# Mutations in a minibinder against ribosomal protein bL21

The target was the bacterial large ribosomal subunit protein bL21.

Target sequence: MYAVIGLNGHQYIVTEGDSITVDSLDVEEGKKLEIKEVLSIFDEKGESVTVGAPYLTKASVVCDVVAHQKGDKIRITKFKRKNRYERTIGFRPQQTVLHIKKINA

Starting minibinder: DHARRRAYLELAEFLLEQAERSKDPKKFEAILRALVKLLRRLFKLLRDDDDDDDDEGGLLKRAKRILAKMRTAYREFARRQRQ

This is the structural model for those sequences.
């Protein structure tokens, strides 16, 4: 069973047992999070697809907040003709790892 | 009713994008099966009424484009499985 969820203006396809990395959330590590922005539920066999308008009011996704982390370093400036103009801004986006425990349909 | 058509279309576009990027055969198949059902429902919704607003950027035109891209994604995925 897959769910399409909305979180922080992004959409994700998830199934139970998945881990996803999202933009950081203000939720303590080790706490549970219930996501009620469920756009769709569909099965692996293609037998059913349920679509919200815009959300399925009886559906939710329960996940654990596994970790908060910094993402990979992002290089912002690159010049083709210079030998390494290296204004390397060491920006590392803050991220939260979620583990999908249950999809309530 | 117009909101439902738009919701189906936007979800279909998202599913197509995910299928095009998927490398997992099981996930790809599940997404495609869901997309087929969504498109069938969307086309039915677009033709069940006396609505004939098939101008540029119309919902029907977008739906046909999704269908074409879905067929391309399937052929490309099948080609990769044969290597």
């Amino acid at each position: 069973m897959y769910a399409v969820i909305g979180l922080n203006g992004h959409q994700y396809i998830v199934t139970e047992g998945d881990s996803i990395t999202v933009d950081s959330l203000d939720v303590e590590e080790g706490k549970k999070l219930e996501i009620k922005e469920v756009l769709s539920i569909f099965d692996e066999k293609g037998e059913s697809v349920t679509v919200g308008a815009p959300y399925l009011t009886k559906a939710s996704v329960v996940c654990d907040v596994v970790a908060h982390q910094k993402g990979d370093k992002i290089r912002i400036t690159k010049f083709k003709r210079k030998n390494r103009y290296e204004r390397t801004i060491g920006f590392r986006p803050q991220q939260t790892v979620l583990h999908i425990k249950k999809i309530n349909a | 009713d117009h909101a439902r058509r738009r919701a189906y279309l936007e979800l279909a576009e998202f599913l197509l994008e995910q299928a095009e990027r998927s490398k997992d055969p099981k996930k790809f198949e599940a997404i495609l099966r869901a997309l087929v059902k969504l498109l069938r429902r969307l086309f039915k919704l677009l033709r069940d009424d006396d609505d004939d607003d098939d101008d540029e950027g119309g919902l029907l035109k977008r739906a046909k484009r999704i269908l074409a891209k879905m067929r391309t994604a399937y052929r490309e995925f099948a080609r990769r499985q044969r290597q």

All structures and effects described here were predicted by computation, and none was measured in an experiment.

## K27Q/A30L/R33E/K37Y

These mutations lay in the binder's second helix. Lys27 had touched target Tyr2 and Ile13, Ala30 target Tyr2 and Glu44, and Arg33 target Lys45 and Gly46. Lys37 had hydrogen-bonded to the backbone of target Gly46 and rested against Glu47 and Val49.

Predicted affinity was much lower, and the starting sequence remained the working design. No reliable complex emerged, but removing positive charge near the target's acidic loop may have contributed.

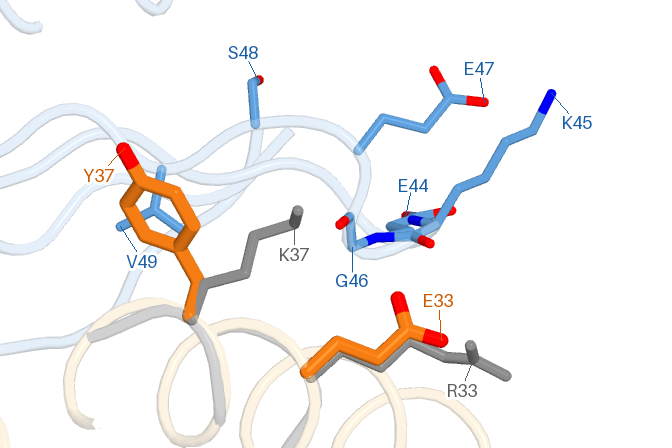
K37Y and R33E, laid onto the earlier design's pose beside target Glu44 to Val49, with old side chains gray, new ones orange and target residues blue. Throughout, dashed lines are the polar contacts of just the one model drawn; the description keeps to bonds found in a majority of the models.

## A7Q/F14L/K27R/L45M

In the first helix, Ala7 had only grazed target Gly52, while Phe14 covered target Val4, Gln11, Tyr12 and Ile13. In the second, Lys27 lay against target Tyr2 and Ile13, and Leu45 made no lasting contact.

The combination was predicted to be beneficial and became the working design. Gln7 hydrogen-bonded to the backbone of target Gly52 and Pro54. Arg27 retained target Tyr2, bonded to the Ile13 backbone and formed a salt bridge with Asp18. These polar interactions plausibly outweighed lost packing: Leu14 touched only target Gln11, and binder Leu15 left target Phe42. Met45 stayed outside the interface.

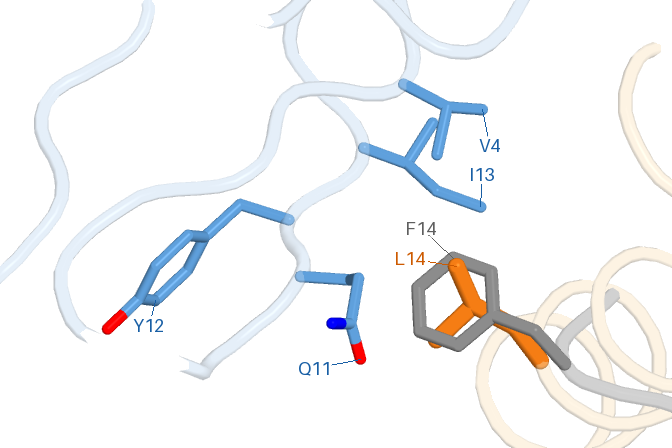
F14L beside target Val4, Gln11, Tyr12 and Ile13.

## L11H/L14M/A34M/R41K

Binder Leu11 had sat on target Val4, Ser40 and Val51, Leu14 on target Gln11, and Ala34 on target Phe42. Arg41 had donated a hydrogen bond to the backbone of target Val49.

Predicted affinity fell sharply, and the mutations were discarded. His11 hydrogen-bonded to target Ser40 but lost Val51, both methionines gained neighbors, and Lys41 touched target Val49 without bonding to it. Burying a polar ring among valines, or crowding the helices with a larger residue at position 34, may have cost more than the added contacts supplied.

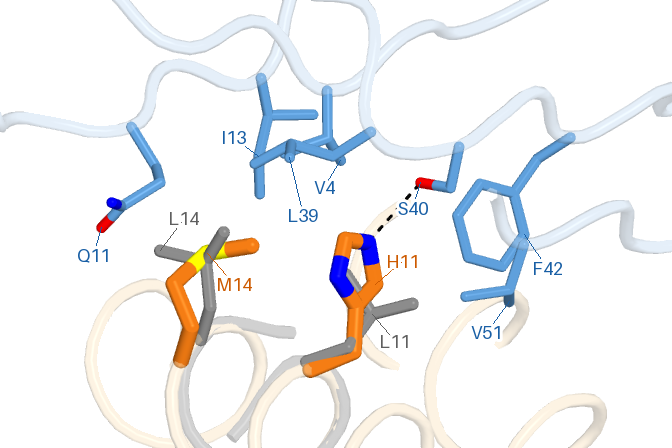
L11H and L14M near target Val4, Gln11, Leu39, Ser40 and Val51.

## Q7A/Y8F/L38A

Gln7 had bonded to the backbone of target Gly52 and Pro54. Binder Tyr8 and Leu38 had rested on target Val51 and Val49, respectively.

This design was predicted to be strongly deleterious and was dropped. Phe8 preserved the contact with target Val51, but Ala7 could offer no side-chain hydrogen bond and Ala38 no longer reached the target. The two truncations were the likelier causes, although neither was tested alone.

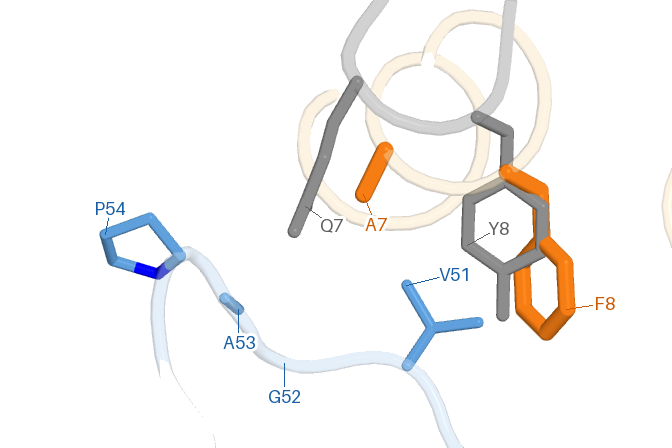
Q7A and Y8F beside target Val51 to Pro54.

## R27E/R33L/L38A/R41I

In the second helix, Arg27 had engaged target Tyr2, Ile13 and Asp18, and Arg33 had touched target Gly46. Leu38 and Arg41 had held target Val49 through packing and a backbone hydrogen bond, respectively.

The design had far lower predicted affinity and was set aside. Its docking was too uncertain to assign contacts. Glu27 would be expected to repel target Asp18, and isoleucine could not replace the hydrogen bond of Arg41.

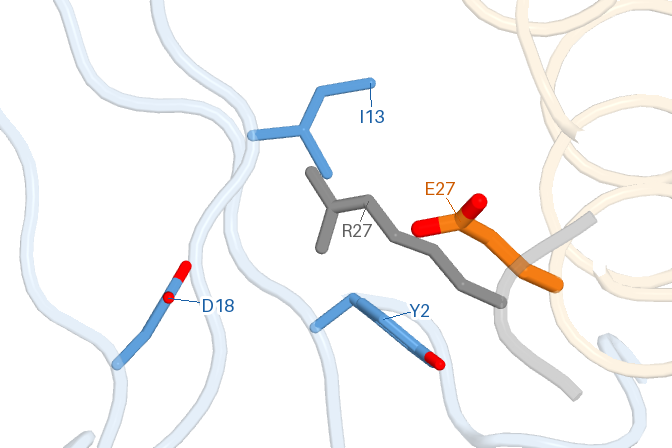
R27E with target Tyr2, Ile13 and Asp18.

## R4H/A30F/R33E/K37R

Arg4, early in the first helix, had hydrogen-bonded to the backbone of target Val51 and Gly52. Ala30 had fitted against target Tyr2 and Glu44, Arg33 against target Gly46, and Lys37 against target Glu47 and Val49.

Predicted affinity was again much lower, leaving the working design unchanged. No dependable binding mode was found. A phenyl ring may have been too large for the space Ala30 occupied, and Glu33 added negative charge near an acidic loop.

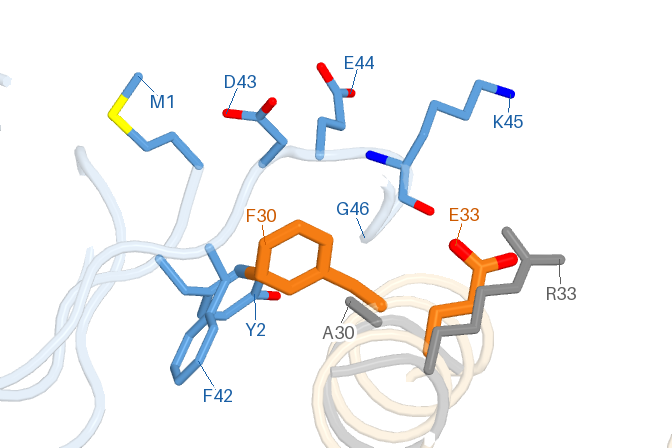
A30F and R33E near target Tyr2 and Phe42 to Gly46.

## R4A/Q18N/R27E/R41F

Binder Gln18 had leaned on target Ile13. The arginines had all bonded to target backbone: Arg4 at Val51 and Gly52, Arg27 at Ile13, and Arg41 at Val49. Arg27 also met target Tyr2 and Asp18.

The mutations were predicted to be highly deleterious and were not retained. The binder could not be placed reliably, perhaps because these polar anchors were removed together and a like charge was introduced near target Asp18.

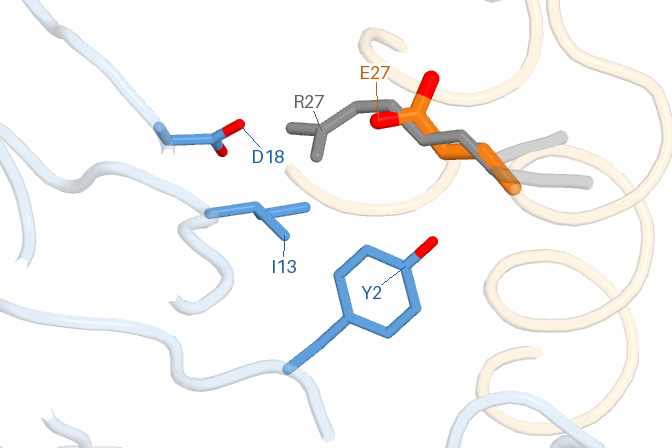
R27E beside target Tyr2, Ile13 and Asp18.

## Q7R/L11I/R33E/R41E

Gln7 had bonded to target Gly52 and Pro54, and Leu11 had covered target Val4, Ser40 and Val51. Arg33 had touched target Gly46, and Arg41 had bonded to target Val49.

A large drop in predicted affinity ruled this design out. Arg7 kept the bond to target Gly52, and Glu33 still touched the loop. However, Ile11 lay on target Leu39 and Ser40, away from both valines, and Glu41 disengaged. Branching close to the backbone may have misdirected Ile11, while a carboxylate could not donate a hydrogen bond as Arg41 had.

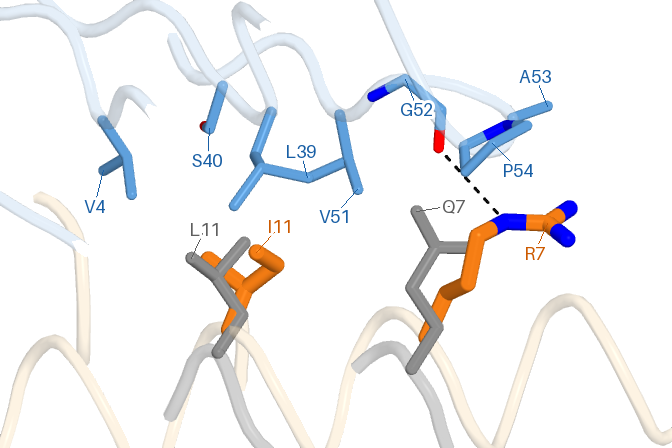
Q7R and L11I near target Val4, Leu39, Ser40 and Val51 to Pro54.

## L14F/A30V/I31M/A34K

Leu14 had touched target Gln11, and Ala30 target Tyr2 and Glu44. Binder Ile31 and Ala34 had both lain against target Phe42.

Predicted affinity was far lower, so the working design stood. No credible complex was obtained. Phe14 had been accommodated in the starting design, which cast more suspicion on the second helix, particularly the long, charged Lys34 facing an aromatic ring.

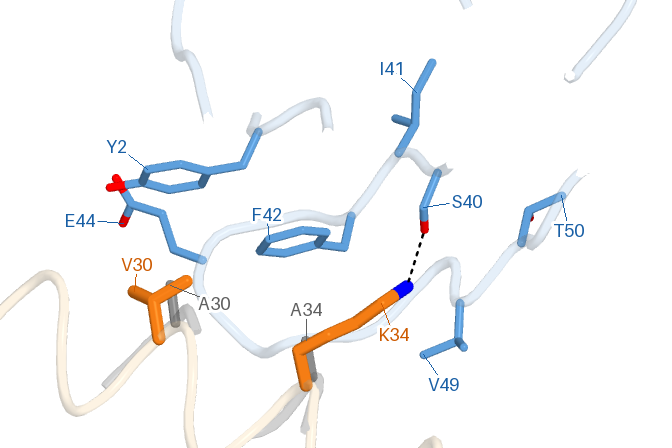
A34K and A30V near target Tyr2, Phe42, Glu44 and Val49.

## K37V

Lys37, in the binder's second helix, had stretched across target Glu47 and Val49.

This single mutation raised predicted affinity and was carried forward. Val37 touched only target Val49, suggesting that a compact nonpolar group suited that surface better than a flexible, charged one. Contacts did not fully explain the gain, since binder Arg27 lost target Tyr2 and Asp18, and Arg33 lost target Gly46.

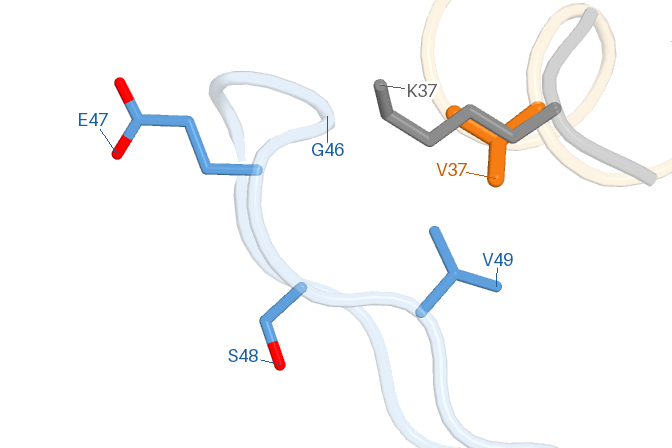
K37V beside target Gly46 to Val49.

## R27Q

In the new working design, binder Arg27 had retained its hydrogen bond to the backbone of target Ile13.

The mutation was predicted to be deleterious and was rejected. Gln27 rested on target Tyr2 without making that bond. Arginine's reach, and perhaps its charge near target Asp18, therefore appeared to matter.

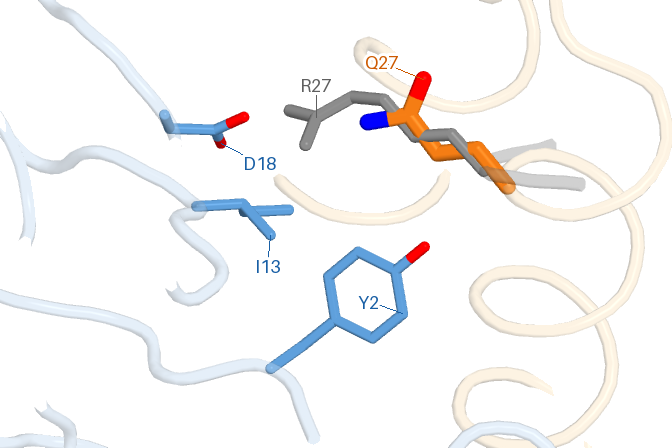
R27Q with target Tyr2, Ile13 and Asp18.

## Y8L/L14I/R27A

Tyr8 had lain on target Val51, Leu14 on target Gln11 and Ile13, and Arg27 had bonded to the target's Ile13 backbone.

Predicted affinity dropped steeply, and none of these mutations was kept. Leu8 still met target Val51, but Ile14 lost target Ile13 and Ala27 merely brushed target Tyr2. Weakening both the packing and the hydrogen bonding around target Ile13 was a plausible cause.

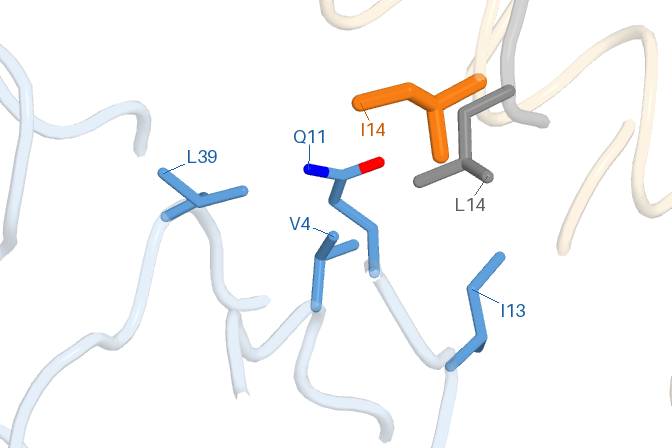
L14I near target Val4, Gln11, Ile13 and Leu39.

## T72A

Thr72, in the binder's third helix, had made no persistent contact with the target.

The mutation was predicted to be essentially neutral and was not adopted. Ala72 also lay away from the interface, consistent with the outcome, although binder Gln7 lost its packing against target Val51.

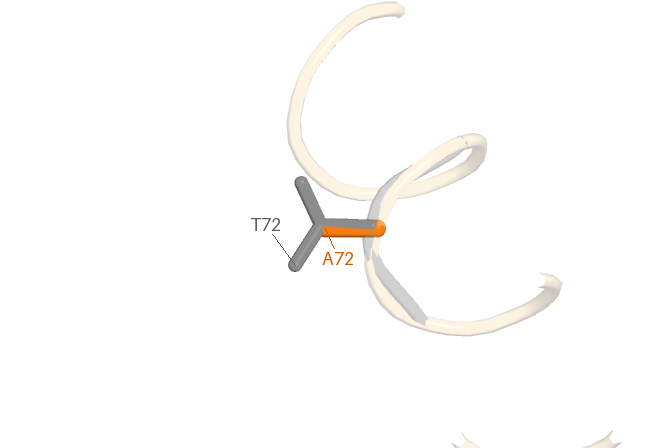
T72A, with no target residue close enough to be drawn.

## R4M/Y8H/L15H/G57L

Arg4 had bonded to the backbone of target Val51 and Gly52 and, like Tyr8, had packed against Val51. Leu15 had touched target Ile13, while Gly57, in the third helix, had no steady partner on the target.

Predicted affinity was higher, and this became the working design. Met4 and His8 both lay on target Val51, so the hydrogen bonds of Arg4 were dispensable in this combination. His15 spanned target Ile13 and Phe42, and binder Arg27 regained its salt bridge with target Asp18. Either interaction may have helped, as might replacing a helical glycine with leucine, which stayed clear of the target.

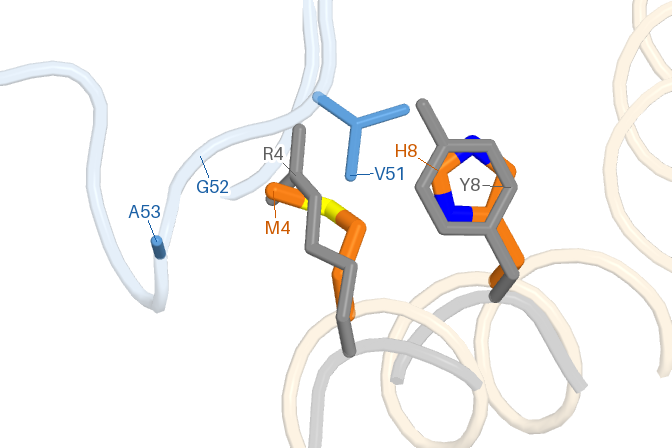
R4M and Y8H beside target Val51, Gly52 and Ala53.

## D1S/Q18T/I66V

Gln18, in the first helix, had rested on target Ile13. Asp1 at the binder's amino terminus and Ile66 in its third helix had made no stable target contacts.

Together the mutations were predicted to be beneficial, and all were kept. Thr18 still touched target Ile13, while Ser1 and Val66 remained outside the interface. The unchanged contacts left the gain unexplained.

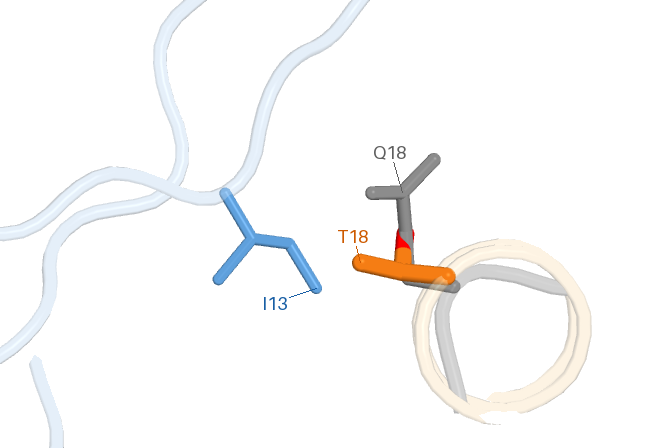
Q18T beside target Ile13.

## L14E/I31M/V37I/R41S

Leu14 had covered target Gln11 and Ile13, and Ile31 had also touched target Ile13. Val37 and Arg41 had both packed on target Val49, with Arg41 bonding to its backbone.

The design was predicted to be strongly deleterious and was abandoned. It yielded no trustworthy complex. Glu14 would have placed a charge against a hydrophobic side chain, and Ser41 was probably too short to reach the target backbone.

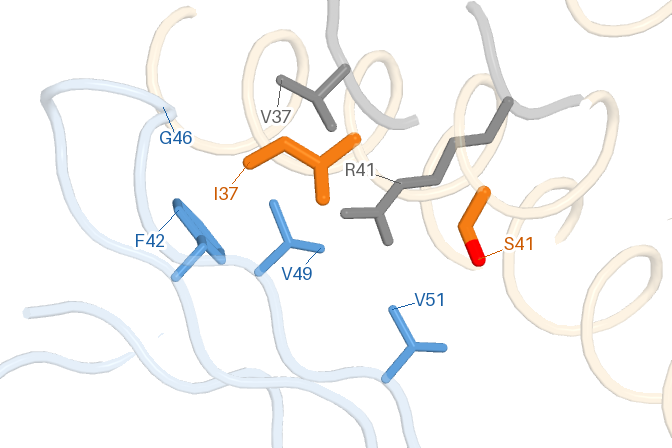
V37I and R41S near target Phe42, Gly46, Val49 and Val51.

## The best design and what the target favored

The best design was the one completed by D1S/Q18T/I66V, which also carried A7Q/F14L/K27R/L45M, K37V and R4M/Y8H/L15H/G57L. Its interface was modelled with confidence, and its predicted affinity was much higher than that of the starting design.

Final sequence: SHAMRRQHLELAELHLETAERSKDPKRFEAILRALVVLLRRLFKMLRDDDDDDDDELGLLKRAKRVLAKMRTAYREFARRQRQ

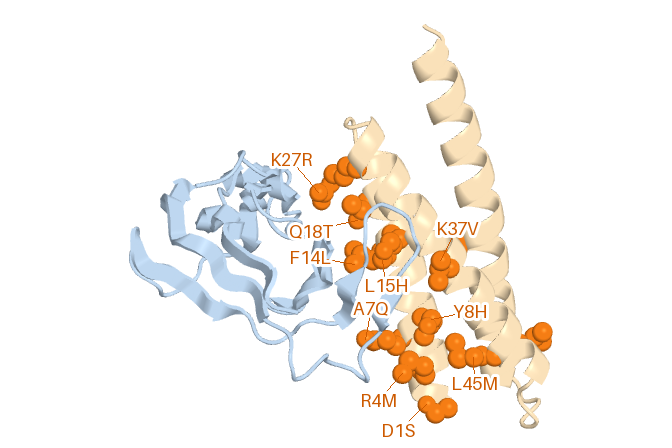
The final complex, with the target pale blue, the binder pale orange and side chains that differ from the start shown as orange spheres.

The predictions favored two helices covering the nonpolar side chains of the target's strands. On the first, Leu11 sat over target Val4, Ser40 and Val51, with Met4 and His8 also on Val51. Binder Leu14, His15 and Thr18 gathered around target Ile13, joined by Ile31 from the second helix. That helix fared best with small alanines at positions 30 and 34, facing target Tyr2 and Phe42, and with aliphatic Val37 and Leu38 on target Val49.

Around this core, the predictions favored long hydrogen-bond donors directed at the target backbone: Gln7 to Pro54, Arg33 to Glu44, Arg41 to Val49, and Arg27 to Ile13, with a salt bridge to Asp18.

They disfavored acidic residues at binder positions 14, 27, 33 and 41, larger side chains at 30 and 34, truncation of Leu38, and replacement of Leu11, Arg27 or Arg41. Among interface positions, only the preferences for valine over lysine at 37 and arginine over glutamine at 27 were isolated by single mutations; the rest were inferred from combinations.